# Fitting a minibinder to dihydroneopterin aldolase

How does a small protein grip a surface where greasy side chains lie among charged ones? This site on 7,8-dihydroneopterin aldolase, a folate-pathway enzyme from Actinomycetota, has arginines in one area, a glutamate-rich helix in another, and phenylalanine and leucine in between. A binder has to cover the nonpolar parts without stranding charges away from water.

The target sequence: MSGVADRIALTGLRARGFHGVFPEERRDGQDFVTDVVVHLDVAPAAATDDLSLTVNYAEVAGAVLEVVTGEPVDLIETVAERIARSVLDSQPVAAAVDVTVHKPGAPIEADFADVAVTVSRSRP

The starting binder, 64 residues long: GIKREKVTIIKVNKDGEEERALTGYAADLDEAFDLAELYISVTYQANYNEPEMTAYAEIEEVED

The two are predicted to dock like this:
Amino acid sequence: MSGVADRIALTGLRARGFHGVFPEERRDGQDFVTDVVVHLDVAPAAATDDLSLTVNYAEVAGAVLEVVTGEPVDLIETVAERIARSVLDSQPVAAAVDVTVHKPGAPIEADFADVAVTVSRSRP
Amino acid sequence: GIKREKVTIIKVNKDGEEERALTGYAADLDEAFDLAELYISVTYQANYNEPEMTAYAEIEEVED
């Protein structure tokens, strides 16, 4: 446990990206859906009603978008890792972050609803 | 190679200095305009504490 009990979640951020190992993924792209849970103590912001003491949600959305729509990589594990690092680097109030990247259109010959990875990262 | 549209957001501060912000790829020009609009909106929201900052998008066809 990161020593904090509160969390803020951004859920269901959908963007098109070209990540994947298969040629059709790199050529055509697909939707990725990202959930970000930021672990923090919200009490300072709540006590003062001060926006600067909490997560900048738009910056987090920007971090997700830049990785998801950015240079293609092979693995959604890599996508999730890069988003997690970007959030920790840009959000000083964050003690830890959980990033889940969903790949609902993964080209697998099986009937399933989704493929997802979750990474959890804390400050050293 | 595969043709894509590269969308780059440029922030301009009160002194006219430019900085690259968000960069991403879209499959075609229609998607690139949608992505640019989203990126510009996110850029303004993220930089709420810089009221004189402005932003614009550059869209460039690229081939990998």

Every structure and outcome here is computed, and none has been measured. Each mutant is built on the current lead, the best design so far, and compared with it.

## 1. Arg4Glu and Ala21Asn

With Arg4Glu and Ala21Asn, predicted affinity falls. The binder's Arg4 lies against target Phe18 and hydrogen-bonds to the backbone of target Arg26, whereas glutamate holds no steady contact. Position 21 only grazes target Glu66 either way, so the arginine is the likelier loss. Binder Thr23 gains a backbone hydrogen bond to Glu66, but the starting design remains the lead.

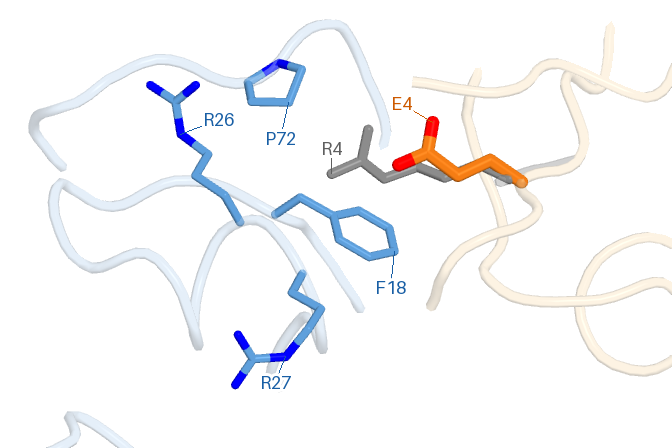
Arg4Glu near target Phe18, Arg26, Arg27 and Pro72, with the old side chain gray, the new one orange and target residues blue. Throughout, dashed lines are the polar contacts of just the one model drawn; the text follows the consensus of the predictions, so the two can differ.

## 2. Leu22Lys and Thr23Ile

Leu22Lys with Thr23Ile leaves predicted affinity about level, and neither is kept. On the binder's second strand, Leu22 rests on target Gly62 and Glu66. Lysine gives up Gly62 but forms a salt bridge with Glu66, perhaps an even trade. Isoleucine at 23 makes only glancing contact, as threonine does.

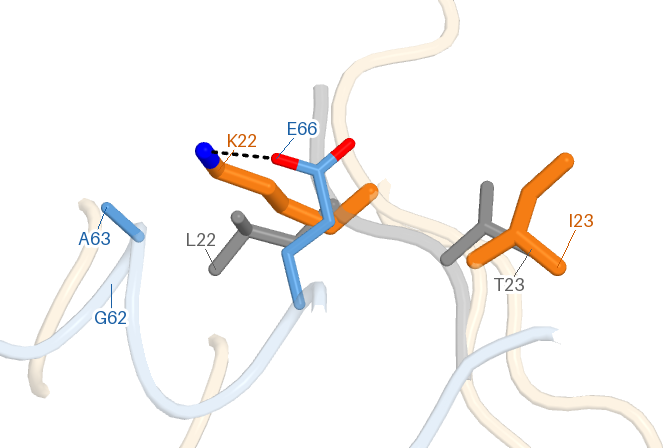
Leu22Lys and Thr23Ile beside target Gly62, Ala63 and Glu66.

## 3. Thr23Ser and Glu31Asp

The mutant carrying Thr23Ser and Glu31Asp outperforms in silico and becomes the current lead. Ser23 hydrogen-bonds through its backbone to target Glu66, while Asp31, in the binder's helix, preserves the salt bridge to target Arg16. Shorter side chains may let the surfaces settle together, though the gain cannot be assigned to either change.

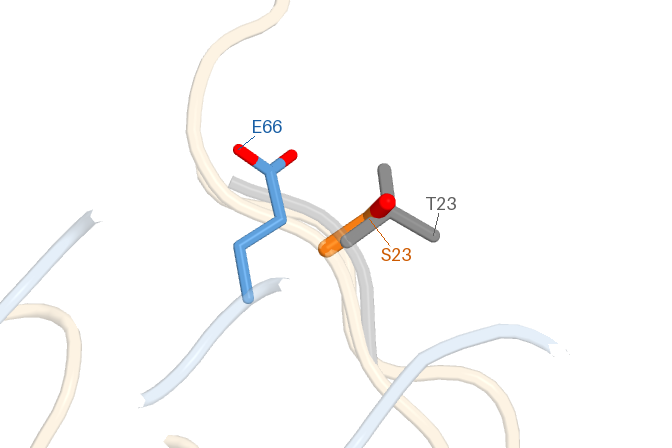
Thr23Ser next to target Glu66.

## 4. Ala27Phe and Leu38Met

Ala27Phe and Leu38Met together make little difference to predicted affinity, so the lead stands. In a binder loop, Phe27 extends alanine's contact with target Phe18 to target Arg16 and Asp28. Met38 covers target Leu65 as leucine does, and binder Tyr39 loses its hydrogen bond to that residue's backbone. Touching more of the target brings no net benefit here.

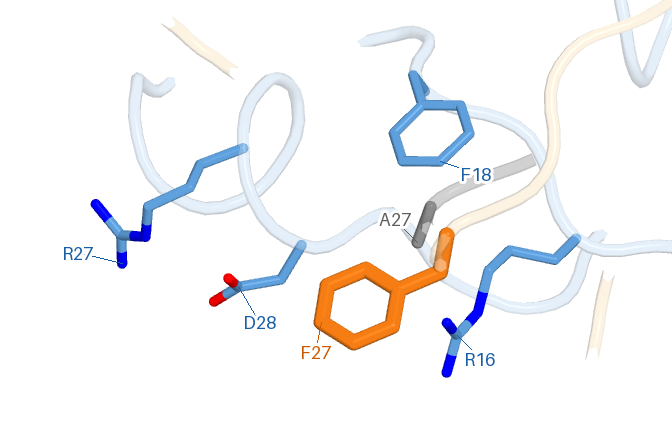
Ala27Phe among target Arg16, Phe18, Arg27 and Asp28.

## 5. Leu22Tyr, Ser23Asp, Tyr25Arg and Asp31Ser

Combining Leu22Tyr, Ser23Asp, Tyr25Arg and Asp31Ser sends predicted affinity sharply down, and the binder cannot be placed reliably. In the lead, Tyr25 pairs backbone to backbone with target Thr69, lies over target Phe18, Gly70 and Glu71, and hydrogen-bonds to Glu71. This mutant removes that ring, drops the acid that pairs with target Arg16 and adds one near target Glu66. Any of these could contribute.

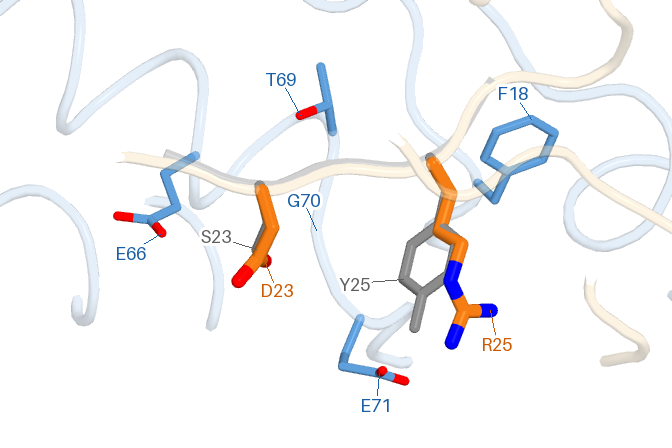
Tyr25Arg and Ser23Asp laid onto the lead's pose, with target Phe18, Glu66, Thr69, Gly70 and Glu71.

## 6. Tyr39Leu

Tyr39Leu raises predicted affinity and is carried forward. In the binder's helix, tyrosine touches target Leu65 and hydrogen-bonds to its backbone and to target Thr69. Leucine keeps only the nonpolar contact with Leu65. It may simply fit better, and hydrogen bonds can be worth little when their partners must first shed water.

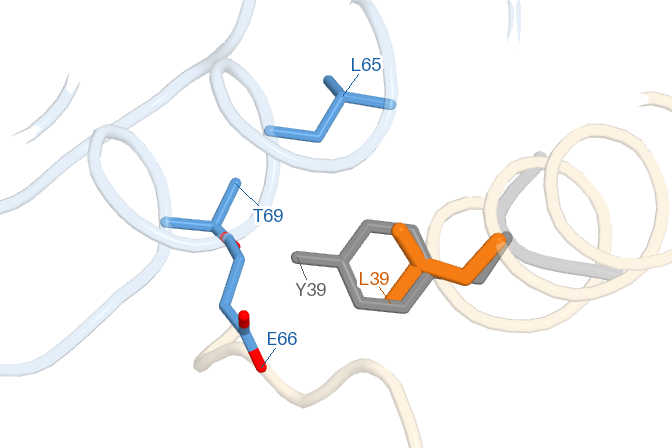
Tyr39Leu facing target Leu65, Glu66 and Thr69.

## 7. Ala27Glu

On its own, Ala27Glu underperforms in silico. The binder's alanine sits against target Phe18, while glutamate merely brushes Phe18 and target Asp28. A carboxylate probably suits neither the aromatic ring nor the neighboring acid, and the lead keeps alanine.

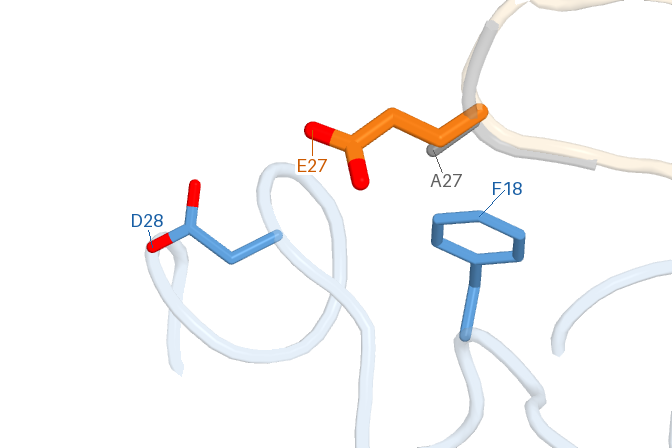
Ala27Glu near target Phe18 and Asp28.

## 8. Ile2Leu, Arg4Phe, Tyr25Phe and Ala26Gly

Predicted affinity drops steeply with Ile2Leu, Arg4Phe, Tyr25Phe and Ala26Gly. Both new phenylalanines preserve packing, but Phe4 cannot hydrogen-bond to the backbone of target Arg26, and Phe25 lacks the hydroxyl for target Glu71. Binder Leu2 keeps target Arg27 but loses Arg26, and glycine may loosen the second strand. The missing polar contacts are plausible causes, though none is tested separately.

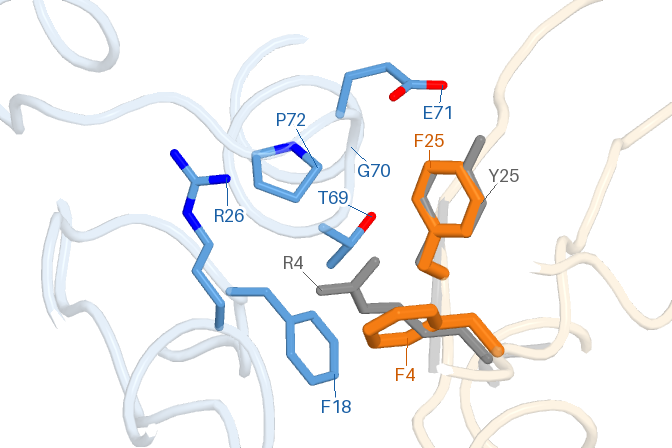
Tyr25Phe and Arg4Phe with target Phe18, Arg26, Thr69, Gly70, Glu71 and Pro72.

## 9. Arg4Leu, Tyr25Lys, Ala26Tyr and Ala46Met

A mutant with Arg4Leu, Tyr25Lys, Ala26Tyr and Ala46Met underperforms badly in silico, with no dependable docked structure. Besides replacing the binder's Arg4 and Tyr25, it enlarges Ala46 near the end of the helix. That alanine nestles against target Ala58 and Glu59 while its backbone hydrogen-bonds to target Asn56. Methionine may crowd the spot, but the blame cannot be divided.

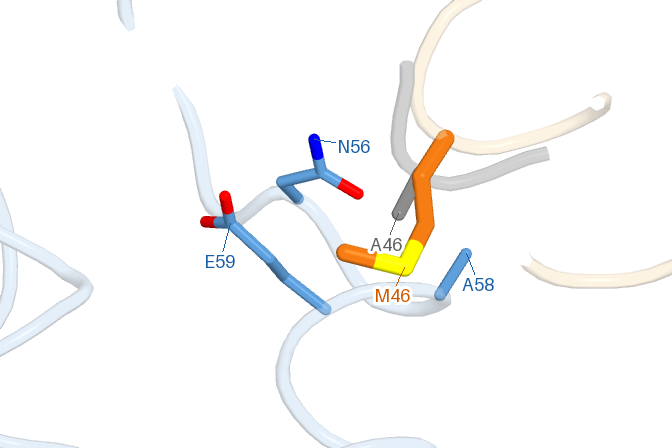
Ala46Met laid onto the lead's pose, beside target Asn56, Ala58 and Glu59.

## 10. Arg4Asp

The single change Arg4Asp causes a large fall in predicted affinity. Aspartate retains neither the packing on target Phe18 nor the bond to the target's Arg26 backbone. The damage spreads, as binder Ile2 loses target Arg26 and binder Ala27 loses Phe18. Arg4 therefore appears to seat this whole edge of the interface.

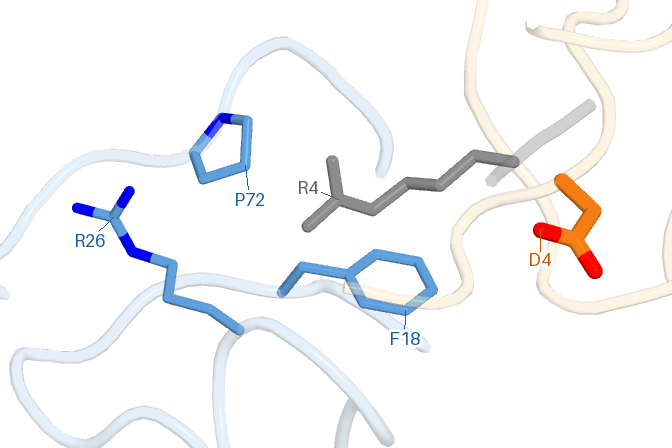
Arg4Asp near target Phe18, Arg26 and Pro72.

## 11. Arg4Trp and Gln45Tyr

Paired, Arg4Trp and Gln45Tyr fall far short of the lead in silico. Tryptophan covers target Phe18 and Pro72, and Tyr45 turns a faint touch on target Ala58 into packing. The hydrogen bond to the target's Arg26 backbone is gone, however. Extra nonpolar contact may be no substitute for it, although Tyr45 could also be at fault.

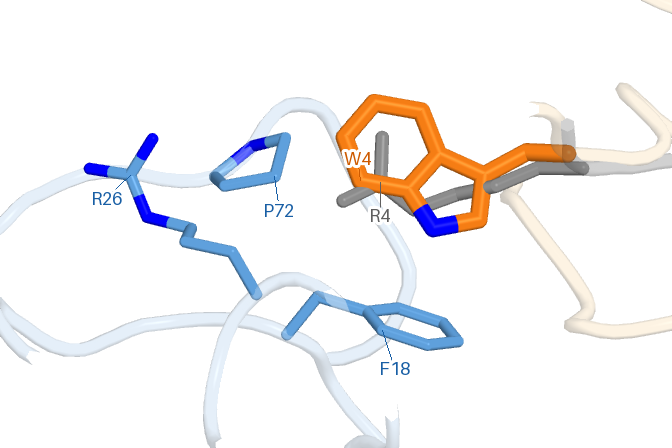
Arg4Trp against target Phe18, Arg26 and Pro72.

## 12. Ala21Val and Leu35Lys

Ala21Val plus Leu35Lys lowers predicted affinity. Binder position 21 still hardly reaches target Glu66. From the helix, Lys35 keeps leucine's contact with target Thr69 and adds a hydrogen bond to the backbone of target Arg16. The contacts do not explain the decline, though a positive charge so near an arginine could be costly.

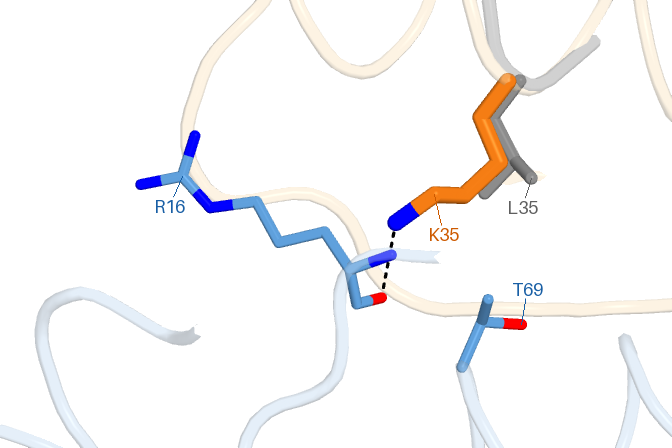
Leu35Lys with target Arg16 and Thr69.

## 13. Glu19Ser, Leu22Arg, Leu35Phe and Glu52Asp

With Glu19Ser, Leu22Arg, Leu35Phe and Glu52Asp, predicted affinity rises, and all four enter the current lead. Binder Arg22 keeps leucine's packing on target Gly62 and Glu66, adds Ala63, and forms salt bridges with Glu59 and Glu66. The earlier lysine bridged only to Glu66. Binder Phe35 stays on target Thr69, and positions 19 and 52 have no lasting target contact. Arginine is an attractive explanation, but it is not tested alone.

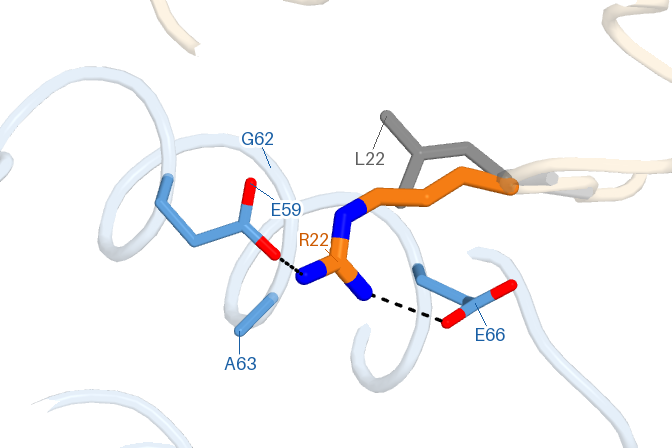
Leu22Arg along target Glu59, Gly62, Ala63 and Glu66.

## 14. Ile2Leu and Ala46Val

Ile2Leu with Ala46Val underperforms by a wide margin in silico. Binder Leu2 still touches target Arg26 and Arg27, and binder Arg22 gains a bond to the backbone of target Glu59. Val46 remains on target Ala58 and Glu59 but loses the backbone hydrogen bond to target Asn56. Its branched side chain may hold the helix too far away.

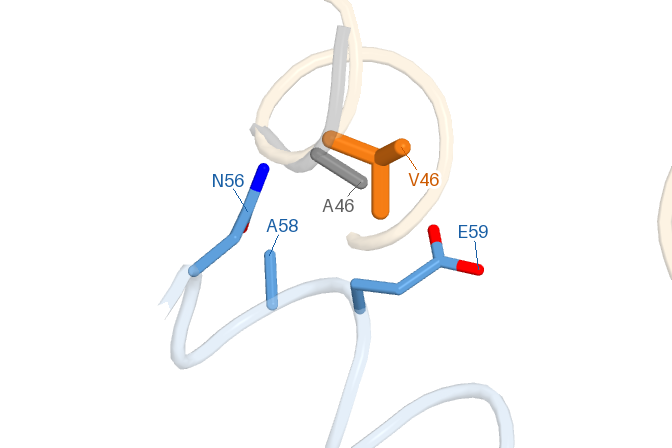
Ala46Val beside target Asn56, Ala58 and Glu59.

## 15. Phe35Leu and Ala46Lys

After Phe35Leu and Ala46Lys, predicted affinity plunges and no convincing complex emerges. Earlier leads accommodate Leu35 against target Thr69, so suspicion falls on the binder's Lys46. Target Glu59 offers an opposite charge nearby, but there may be no room for so long a side chain.

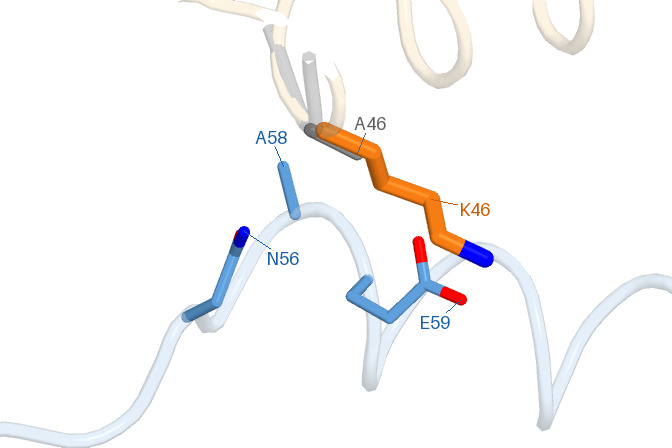
Ala46Lys laid onto the lead's pose, near target Asn56, Ala58 and Glu59.

## 16. Ala27Tyr and Ala46Met

Ala27Tyr and Ala46Met give a much lower predicted affinity, with the binder's placement uncertain. Both put bulk where alanine meets the target, at its Phe18 and at its Ala58 and Glu59 respectively. Since a ring at binder position 27 is tolerated in mutant 4, crowding at 46 seems the likelier cause.

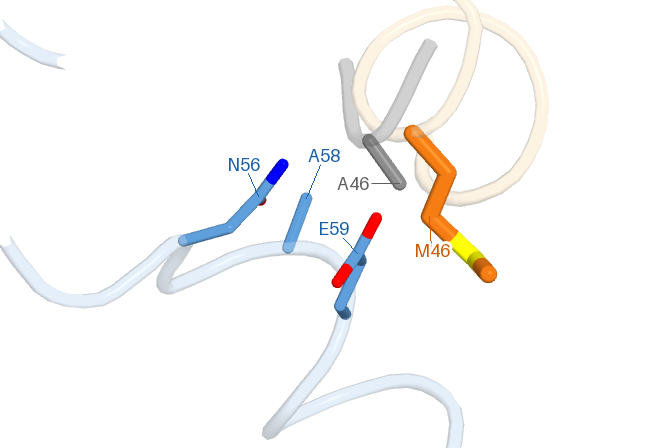
Ala46Met with target Asn56, Ala58 and Glu59.

## 17. Ala27Lys and Leu39Ala

The pair Ala27Lys and Leu39Ala strongly underperforms in silico. Binder Lys27 leaves target Phe18 for the like-charged target Arg16, and Ala39 no longer holds target Leu65. Binder Ser23 also loses its bond to target Glu66, while Arg22 trades packing on target Ala63 for a bond to the target's Gly62 backbone. Either lost nonpolar contact could have unsettled the interface.

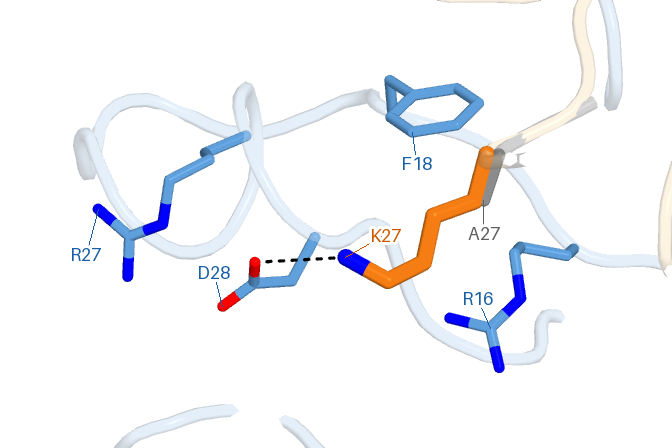
Ala27Lys among target Arg16, Phe18, Arg27 and Asp28.

## The resulting design

Mutant 13 is the best overall, with a confidently modelled interface, and it far outperforms the start in silico. It carries Glu19Ser, Leu22Arg, Thr23Ser, Glu31Asp, Leu35Phe, Tyr39Leu and Glu52Asp.

Its sequence: GIKREKVTIIKVNKDGEESRARSGYAADLDDAFDFAELLISVTYQANYNEPDMTAYAEIEEVED

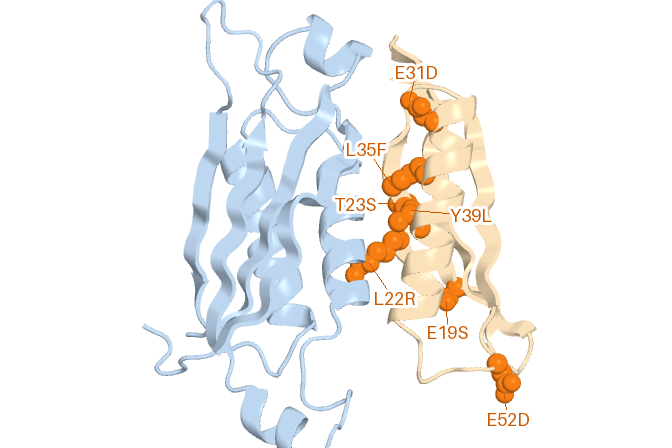
The final complex, with the target pale blue, the binder pale orange and side chains that differ from the start as orange spheres.

## What this target wants

On the binder's strands, the predictions favor side chains that combine packing with polar contacts: Arg4 at target Phe18 and the Arg26 backbone, Arg22 between target Glu59 and Glu66, and Tyr25 along target Thr69 to Glu71. Ile2 rests on target Arg26 and Arg27, and Ser23 bonds through its backbone to target Glu66.

Along the binder's helix, they favor an acid at 31 for target Arg16, a nonpolar residue at 35 over target Thr69, and leucine-sized side chains at 38 and 39 against target Leu65. Alanine suits 46, where the backbone meets target Asn56, and binder Tyr48 covers target Leu51 just beyond.

They argue against replacing the binder's Arg4, putting charge at 27 or enlarging Ala46. More tentatively, they discourage replacing Tyr25, shrinking Leu39 or placing lysine at 35. The clearest evidence concerns positions 4, 27 and 39, each changed alone, and the rest is inferred from changes made together.